Student: A proline sits on a loop beside the helices of this site on an IS30 family transposase from bacteria. What does an 89-residue minibinder need to fit there?

The target: MPGHWEGDLVVASDGRTCLVTLVERSSRFLLASRLEEHSAETVAARLAEMVSSLPAALRRTLAWDQGCEMARWRPFAEATGFEVYFCDPRSPWQRGTNENTNGLLRQFFPKGTDFSLVSDGDVARAQDLLNGRPRKTLGWRTPAEELARTLAEDGAMTV

The starting binder: MEKELLVPGLYKYKFKFKEDVYVLFYVVFFKDGSVFIIIDIEKEDGEVLFLGHVHVPKLPESEIEDYLEKIVNKLKENEDNYEAVVKSL

In silico complex, binder last:
């Protein structure tokens, strides 16, 4: 079922700069953005911007790790229509999609990367390369193609 | 241009961009009349690059081919900045 996302935020060594990611569970489709700082207001605003071009069928749930960076989740949920859930620490498979995607992202941004030195364009390029990479587990479709396929199968109709 | 029904509700459109390079669209039509489009470019060696996505709140099926052709023309005019083209849609 499309529209269920896992969110993550990785803070750089400067304690301010971060990378925020959203990964769609059914397709592995990735949205990623670099933030200069990670106040709850900034995170909520950027998340709303990241999902602004998505149809309602893709804006169902967002699972997040428990953290202060999502303290402004209610305005985000009201603005976007998402239902925000905080992961149960006893259910680690709720974040299995993020772990897979984080592993792939480390090919572009190794552990310890200082995101204050990474451009917004570098992040967008990594996002686009991963969304366009054929995956064996998706029958050699890309995450972007799989997202479209899953949307169609969920109940989009031809006229 | 080539058009293919992949599964119910999902069409693939393939437009020639230049010699052995194509723009691919994966188009999902919703009951509310909106359309979701995935945009790829397929290079000479068969490598596919994801260019972006767009959600169009109202786009009749009869107008889809003209809409997609306009995207292809904008991409041809801005070959060095596909991200900006897609964001402008």
């Amino acid at each position: 079922m499309p529209g269920h996302w896992e969110g993550d935020l990785v803070v750089a060594s400067d304690g301010r700069t971060c990378l925020v990611t959203l990964v769609e569970r059914s397709s592995r489709f990735l949205l990623a953005s670099r933030l200069e700082e990670h106040s709850a207001e900034t995170v909520a605003a950027r998340l709303a911007e990241m999902v602004s071009s998505l149809p309602a069928a893709l804006r169902r749930t967002l699972a997040w790790d428990q953290g202060c960076e999502m303290a402004r989740w209610r305005p985000f949920a009201e603005a976007t229509g998402f239902e925000v859930y905080f992961c149960d620490p006893r259910s680690p498979w709720q974040r299995g999609t993020n772990e897979n995607t984080n592993g792939l992202l480390r090919q572009f941004f190794p552990k310890g990367t200082d995101f204050s030195l990474v451009s917004d364009g570098d992040v967008a390029r990594a996002q686009d390369l991963l969304n366009g990479r054929p995956r064996k587990t998706l029958g050699w479709r890309t995450p972007a193609e799989e997202l479209a396929r899953t949307l169609a199968e969920d109940g989009a109709m031809t006229v | 241009m080539e058009k293919e029904l992949l599964v119910p509700g999902l069409y693939k459109y393939k437009f020639k961009f230049k010699e052995d390079v194509y723009v691919l669209f994966y188009v999902v039509f919703f009951k509310d009349g909106s359309v979701f489009i995935i945009i790829d470019i397929e290079k000479e060696d068969g490598e596919v690059l994801f260019l972006g996505h767009v959600h169009v709140p109202k786009l009749p099926e009869s107008e889809i081919e003209d809409y997609l052709e306009k995207i292809v023309n904008k991409l041809k005019e801005n070959e060095d900045n596909y991200e900006a083209v897609v964001k402008s849609l």

Tutor: Take each change in turn. All the structures and binding outcomes are computed from models, not measured.

Student: The first step is binder Phe30 to Val, at a strand position touching the target's Pro55 and Leu151. Would the variant lose its grip?

Tutor: Yes, its predicted grip loosens greatly. No reliable bound arrangement emerges, perhaps because valine is too short to reach both residues.

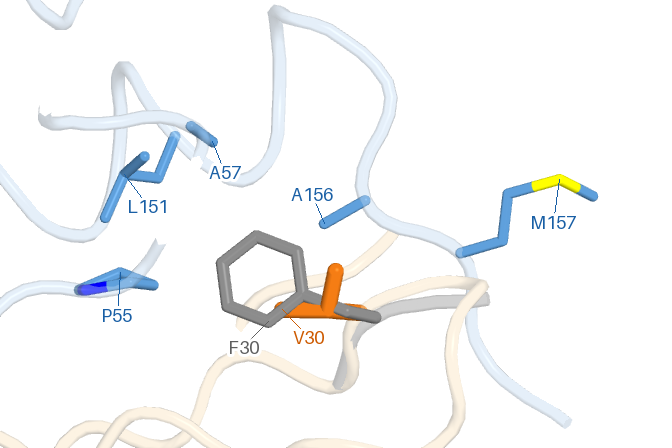
Phe30 to Val, with the old side chain gray, the new one orange and target residues, including Pro55 and Leu151, blue. Throughout, dashed lines are the polar contacts of just the one model drawn; the text follows the consensus of the predictions, so the two can differ.

Student: Binder Phe36, on the next strand, meets target Pro55, Leu58, Leu147 and Leu151. Is Phe36 to Met expected to enhance or reduce affinity?

Tutor: It is expected to reduce it. Methionine keeps Pro55 and Leu58 but loses the other leucines, suggesting that the broad ring spans this hydrophobic patch better.

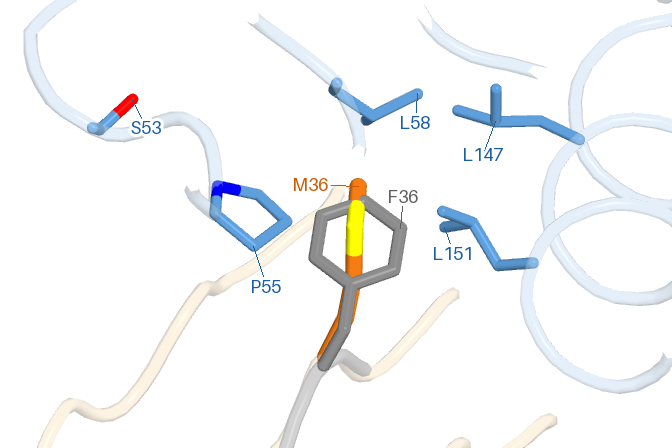
Phe36 to Met among target Pro55, Leu58, Leu147 and Leu151.

Student: Binder Phe50 lies on a strand against target Phe29, Asp128, Asn131 and Ala144. Does Phe50 to Leu damage the interface?

Tutor: No, predicted binding holds about level, and the change isn't kept. Leucine loses Ala144 but forms a backbone hydrogen bond with Asp128. Elsewhere, binder Lys31 gains target Val159 and binder Phe36 loses target Leu147, so gains may offset losses.

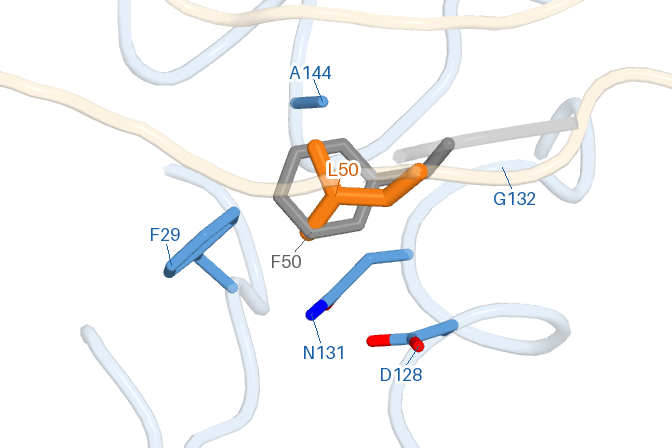
Phe50 to Leu beside target Phe29, Asp128, Asn131 and Ala144.

Student: With that same phenylalanine and its neighbours, does Phe50 to Arg hold the target more firmly than the best design so far?

Tutor: No, far less firmly in the prediction, with no dependable placement. A long, charged side chain probably suits this partly nonpolar spot poorly, even with target Asp128 nearby.

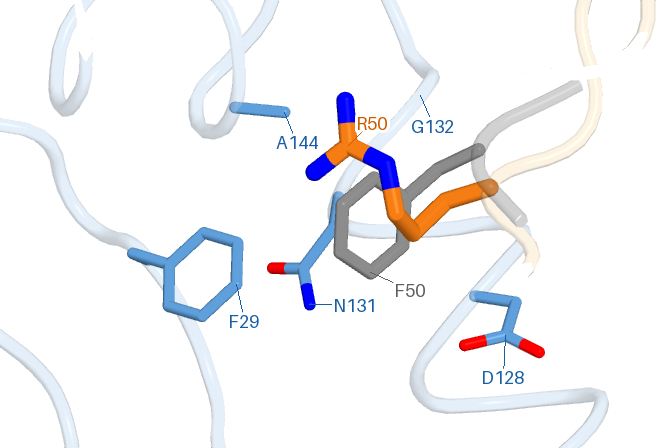
Phe50 to Arg beside target Phe29, Asp128, Asn131 and Ala144.

Student: Binder Pro8, in a loop, only grazes target Ala152 and Ala156. Your verdict on Pro8 to Phe: tighter, looser or the same?

Tutor: Much looser, as modelled, and the binder's position becomes uncertain. Such faint contacts don't explain that; proline's rigid backbone may shape the loop.

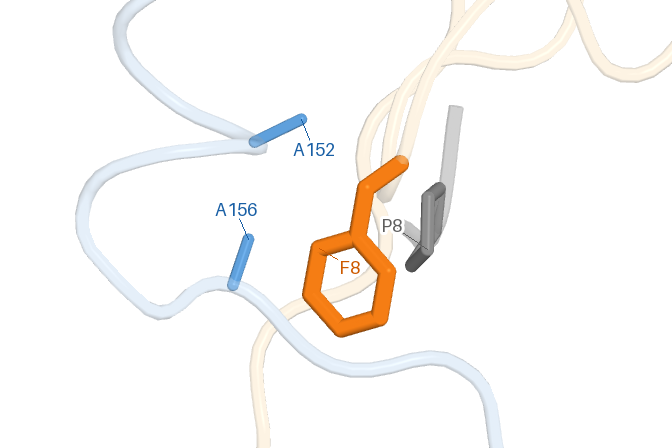
Pro8 to Phe, overlaid on the earlier pose, near target Ala152 and Ala156.

Student: Is Pro8 to Val, a smaller replacement by the same alanines, bad news for binding?

Tutor: Yes, very bad news in the prediction, again without a convincing complex. Both sizes fare badly, which points toward the loss of proline itself.

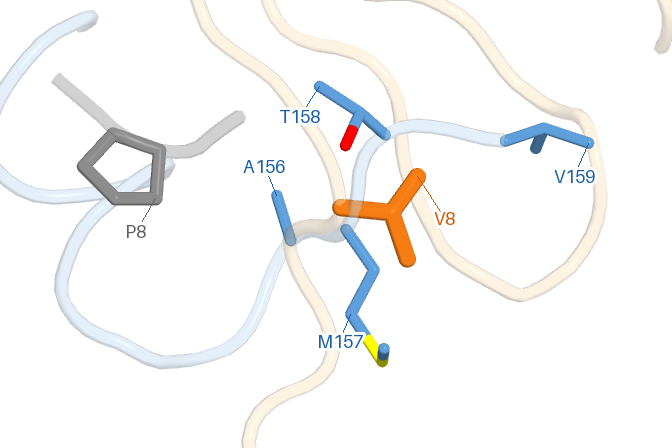
Pro8 to Val, overlaid on the earlier pose, near target Ala156 through Val159.

Student: Binder Lys31 sits in a loop with no lasting target contact. Would Lys31 to Leu cost any grip?

Tutor: Yes, the computed grip weakens sharply, leaving no trustworthy docking. Contacts offer no explanation, though a greasy side chain may be unwelcome on this loop.

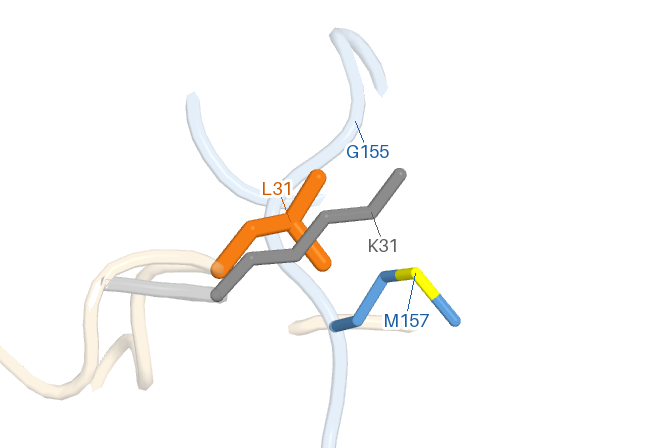
Lys31 to Leu, overlaid on the earlier pose, near target Gly155 and Met157.

Student: Back to binder Phe30, against target Pro55 and Leu151. Should Phe30 to Leu enhance or reduce affinity?

Tutor: It is expected to reduce it greatly, and no clear binding mode appears. This design seems to depend on the larger ring. The starting sequence is still the best design so far.

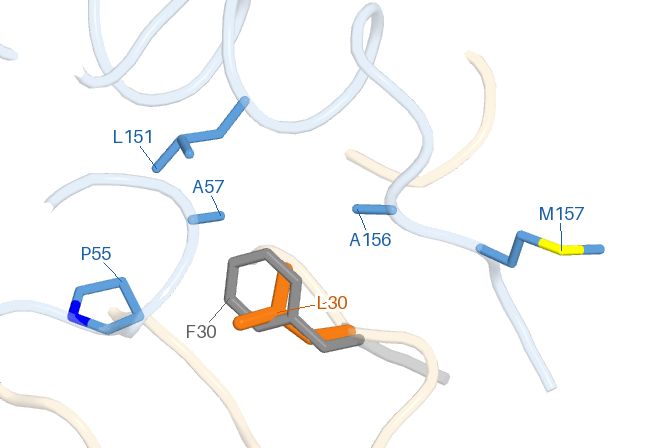
Phe30 to Leu, overlaid on the earlier pose, near target Pro55 and Leu151.

Student: The binder's His55 rests on the target's Pro55 from a strand. Does His55 to Phe harm the interface?

Tutor: No, predicted binding benefits greatly, and this becomes the best design so far. Phenylalanine keeps Pro55 and adds target Leu54. A less polar ring probably suits these nonpolar loop residues better.

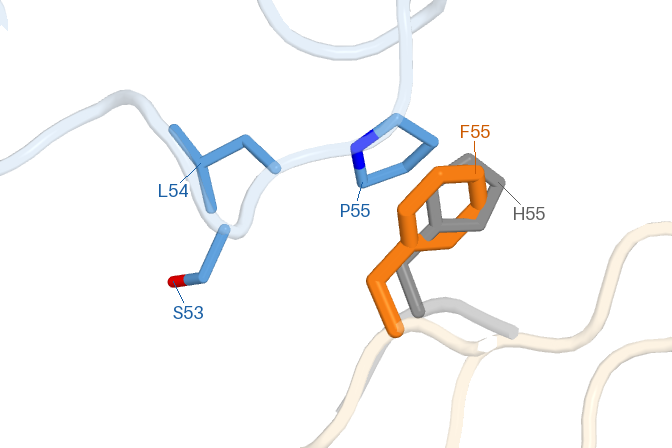
His55 to Phe beside target Ser53, Leu54 and Pro55.

Student: So Phe55 carries forward. Binder Leu10, on a strand, touches target Ala148 and Arg149. Does Leu10 to Gln leave the target more firmly bound?

Tutor: No, much less firmly, by prediction. Glutamine touches target Ala152 instead, and binder Tyr26 loses a hydrogen bond to target Glu145. Leucine likely makes a better cover for the alanine and the arginine's hydrocarbon stem.

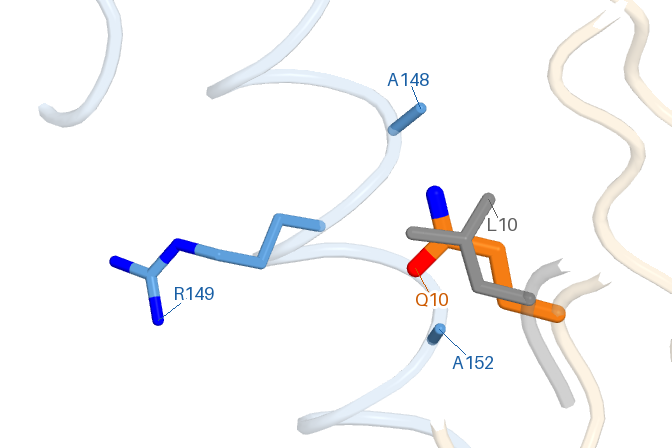
Leu10 to Gln beside target Ala148, Arg149 and Ala152.

Student: Binder Tyr67 is on a helix and has no regular contact with the target. Tyr67 to Phe: tighter, looser or the same?

Tutor: About the same, as computed, so tyrosine stays. Phenylalanine makes no lasting contact either, and the hydroxyl seems to matter little.

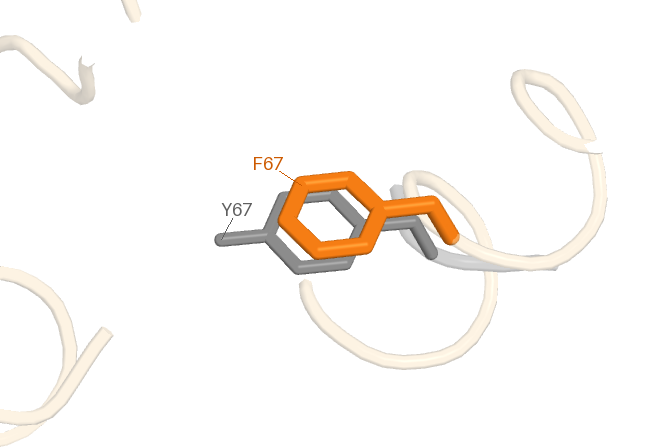
Tyr67 to Phe, with no target residue near enough to draw.

Student: Binder Lys31 now brushes target Gly155. Is Lys31 to Gln bad news?

Tutor: Yes, very bad news for predicted binding. Glutamine just skims target Thr158, which hardly explains the drop. Since polar and greasy replacements both suffer, lysine's charge or reach may matter.

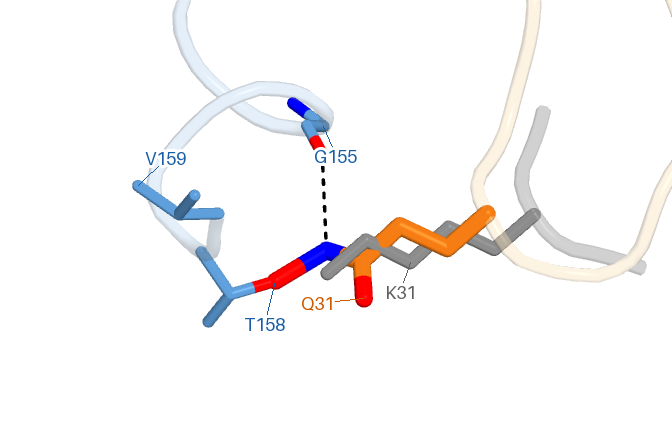
Lys31 to Gln near target Gly155, Thr158 and Val159.

Student: Binder Phe30 still touches target Pro55 and Leu151. If Phe30 to Leu is made with binder Phe55 present, does the grip loosen?

Tutor: No, the modelled grip tightens, giving a new best design so far. Leucine touches the same residues, so contacts alone don't explain it. Yet this change was very harmful alongside His55. Perhaps Phe55 secures the shared neighbour, target Pro55, letting a smaller residue settle at binder position 30.

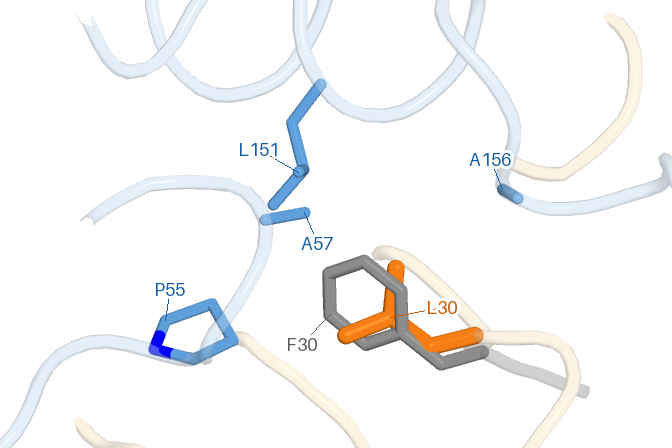
Phe30 to Leu near target Pro55, Ala57, Leu151 and Ala156.

Student: The binder now carries Leu30 and Phe55, and its Phe50 still meets target Phe29, Asp128, Asn131 and Ala144. Is Phe50 to Asn expected to enhance or reduce affinity?

Tutor: It is expected to do neither, and isn't kept. Asparagine retains Asn131 and Ala144, and its backbone hydrogen-bonds to that of Asp128. Other contacts shift: binder Leu49 gains target Asp128 and Leu129, while target Glu145 loses both its hydrogen bond to binder Tyr26 and its closeness to binder Asp40. Such rearrangement may compensate for the missing ring.

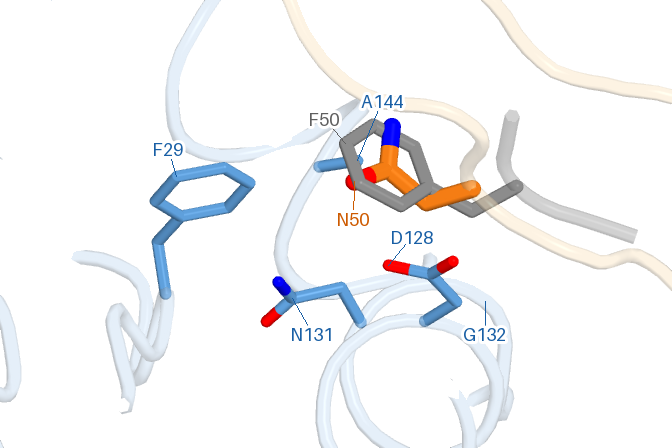
Phe50 to Asn beside target Phe29, Asp128, Asn131 and Ala144.

Student: In the best design so far, binder Asp40 sits on a strand near target Glu145, which is also negative. Does Asp40 to Val damage the interface?

Tutor: No, predicted binding benefits, and the change is kept. Valine has no persistent target contact, so relief of charge repulsion is a plausible reason; it also suits strands. Binder Glu47 gains a salt bridge to target Arg125, binder Val48 meets target Asp128, and binder Phe36 reaches target Leu54. Meanwhile, binder Phe50 leaves target Phe29, Asp128 and Asn131.

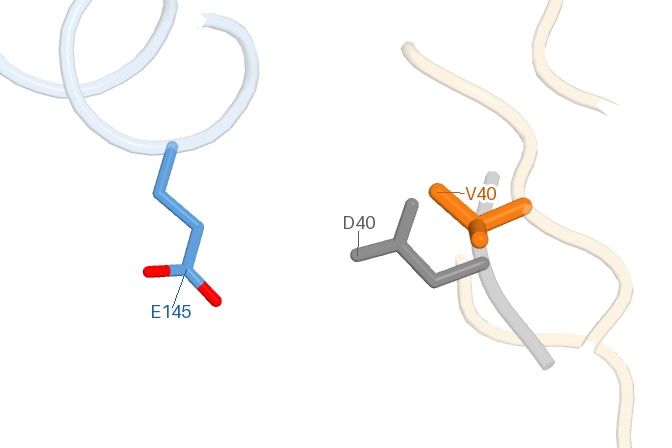
Asp40 to Val near target Glu145.

Student: Which design is best overall?

Tutor: The one combining His55 to Phe, Phe30 to Leu and Asp40 to Val. It is predicted to bind far better than the start, with a confidently modelled interface.

Its sequence: MEKELLVPGLYKYKFKFKEDVYVLFYVVFLKDGSVFIIIVIEKEDGEVLFLGHVFVPKLPESEIEDYLEKIVNKLKENEDNYEAVVKSL

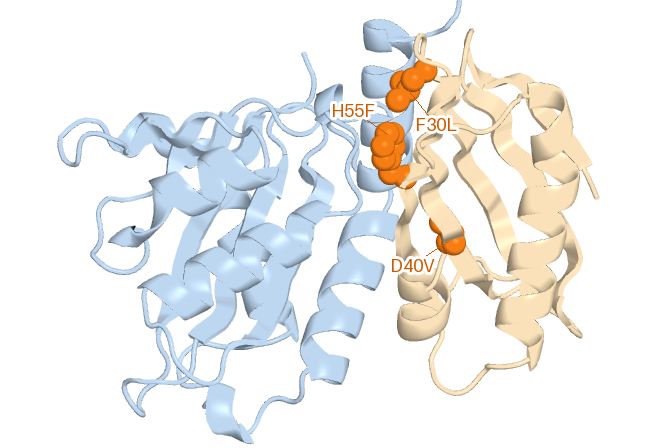
The whole final complex, with the target pale blue, the binder pale orange and side chains that differ from the start as orange spheres.

Student: What does this target want from a binder?

Tutor: The predictions favor nonpolar cover around target Pro55 and Leu151: aromatic rings at binder positions 36 and 55, and leucine at 30, but only with Phe55 present. Binder Leu10, Val28 and Ile38 lie along the target helix bearing Ala144 and Ala148, though of these only Leu10 was varied.

Polar links complete the final model, from binder Tyr26, Glu47 and His53 to target Glu145, Arg125 and Ser53, respectively. Binder Leu51 ends up on the patch around target Phe29 that Phe50 first occupied, where leucine and asparagine were tolerated but arginine was not.

The predictions also favor keeping the binder's loop residues Pro8 and Lys31, and avoiding glutamine at 10, valine at 30 (tried only alongside His55), methionine at 36 and a negative charge facing target Glu145.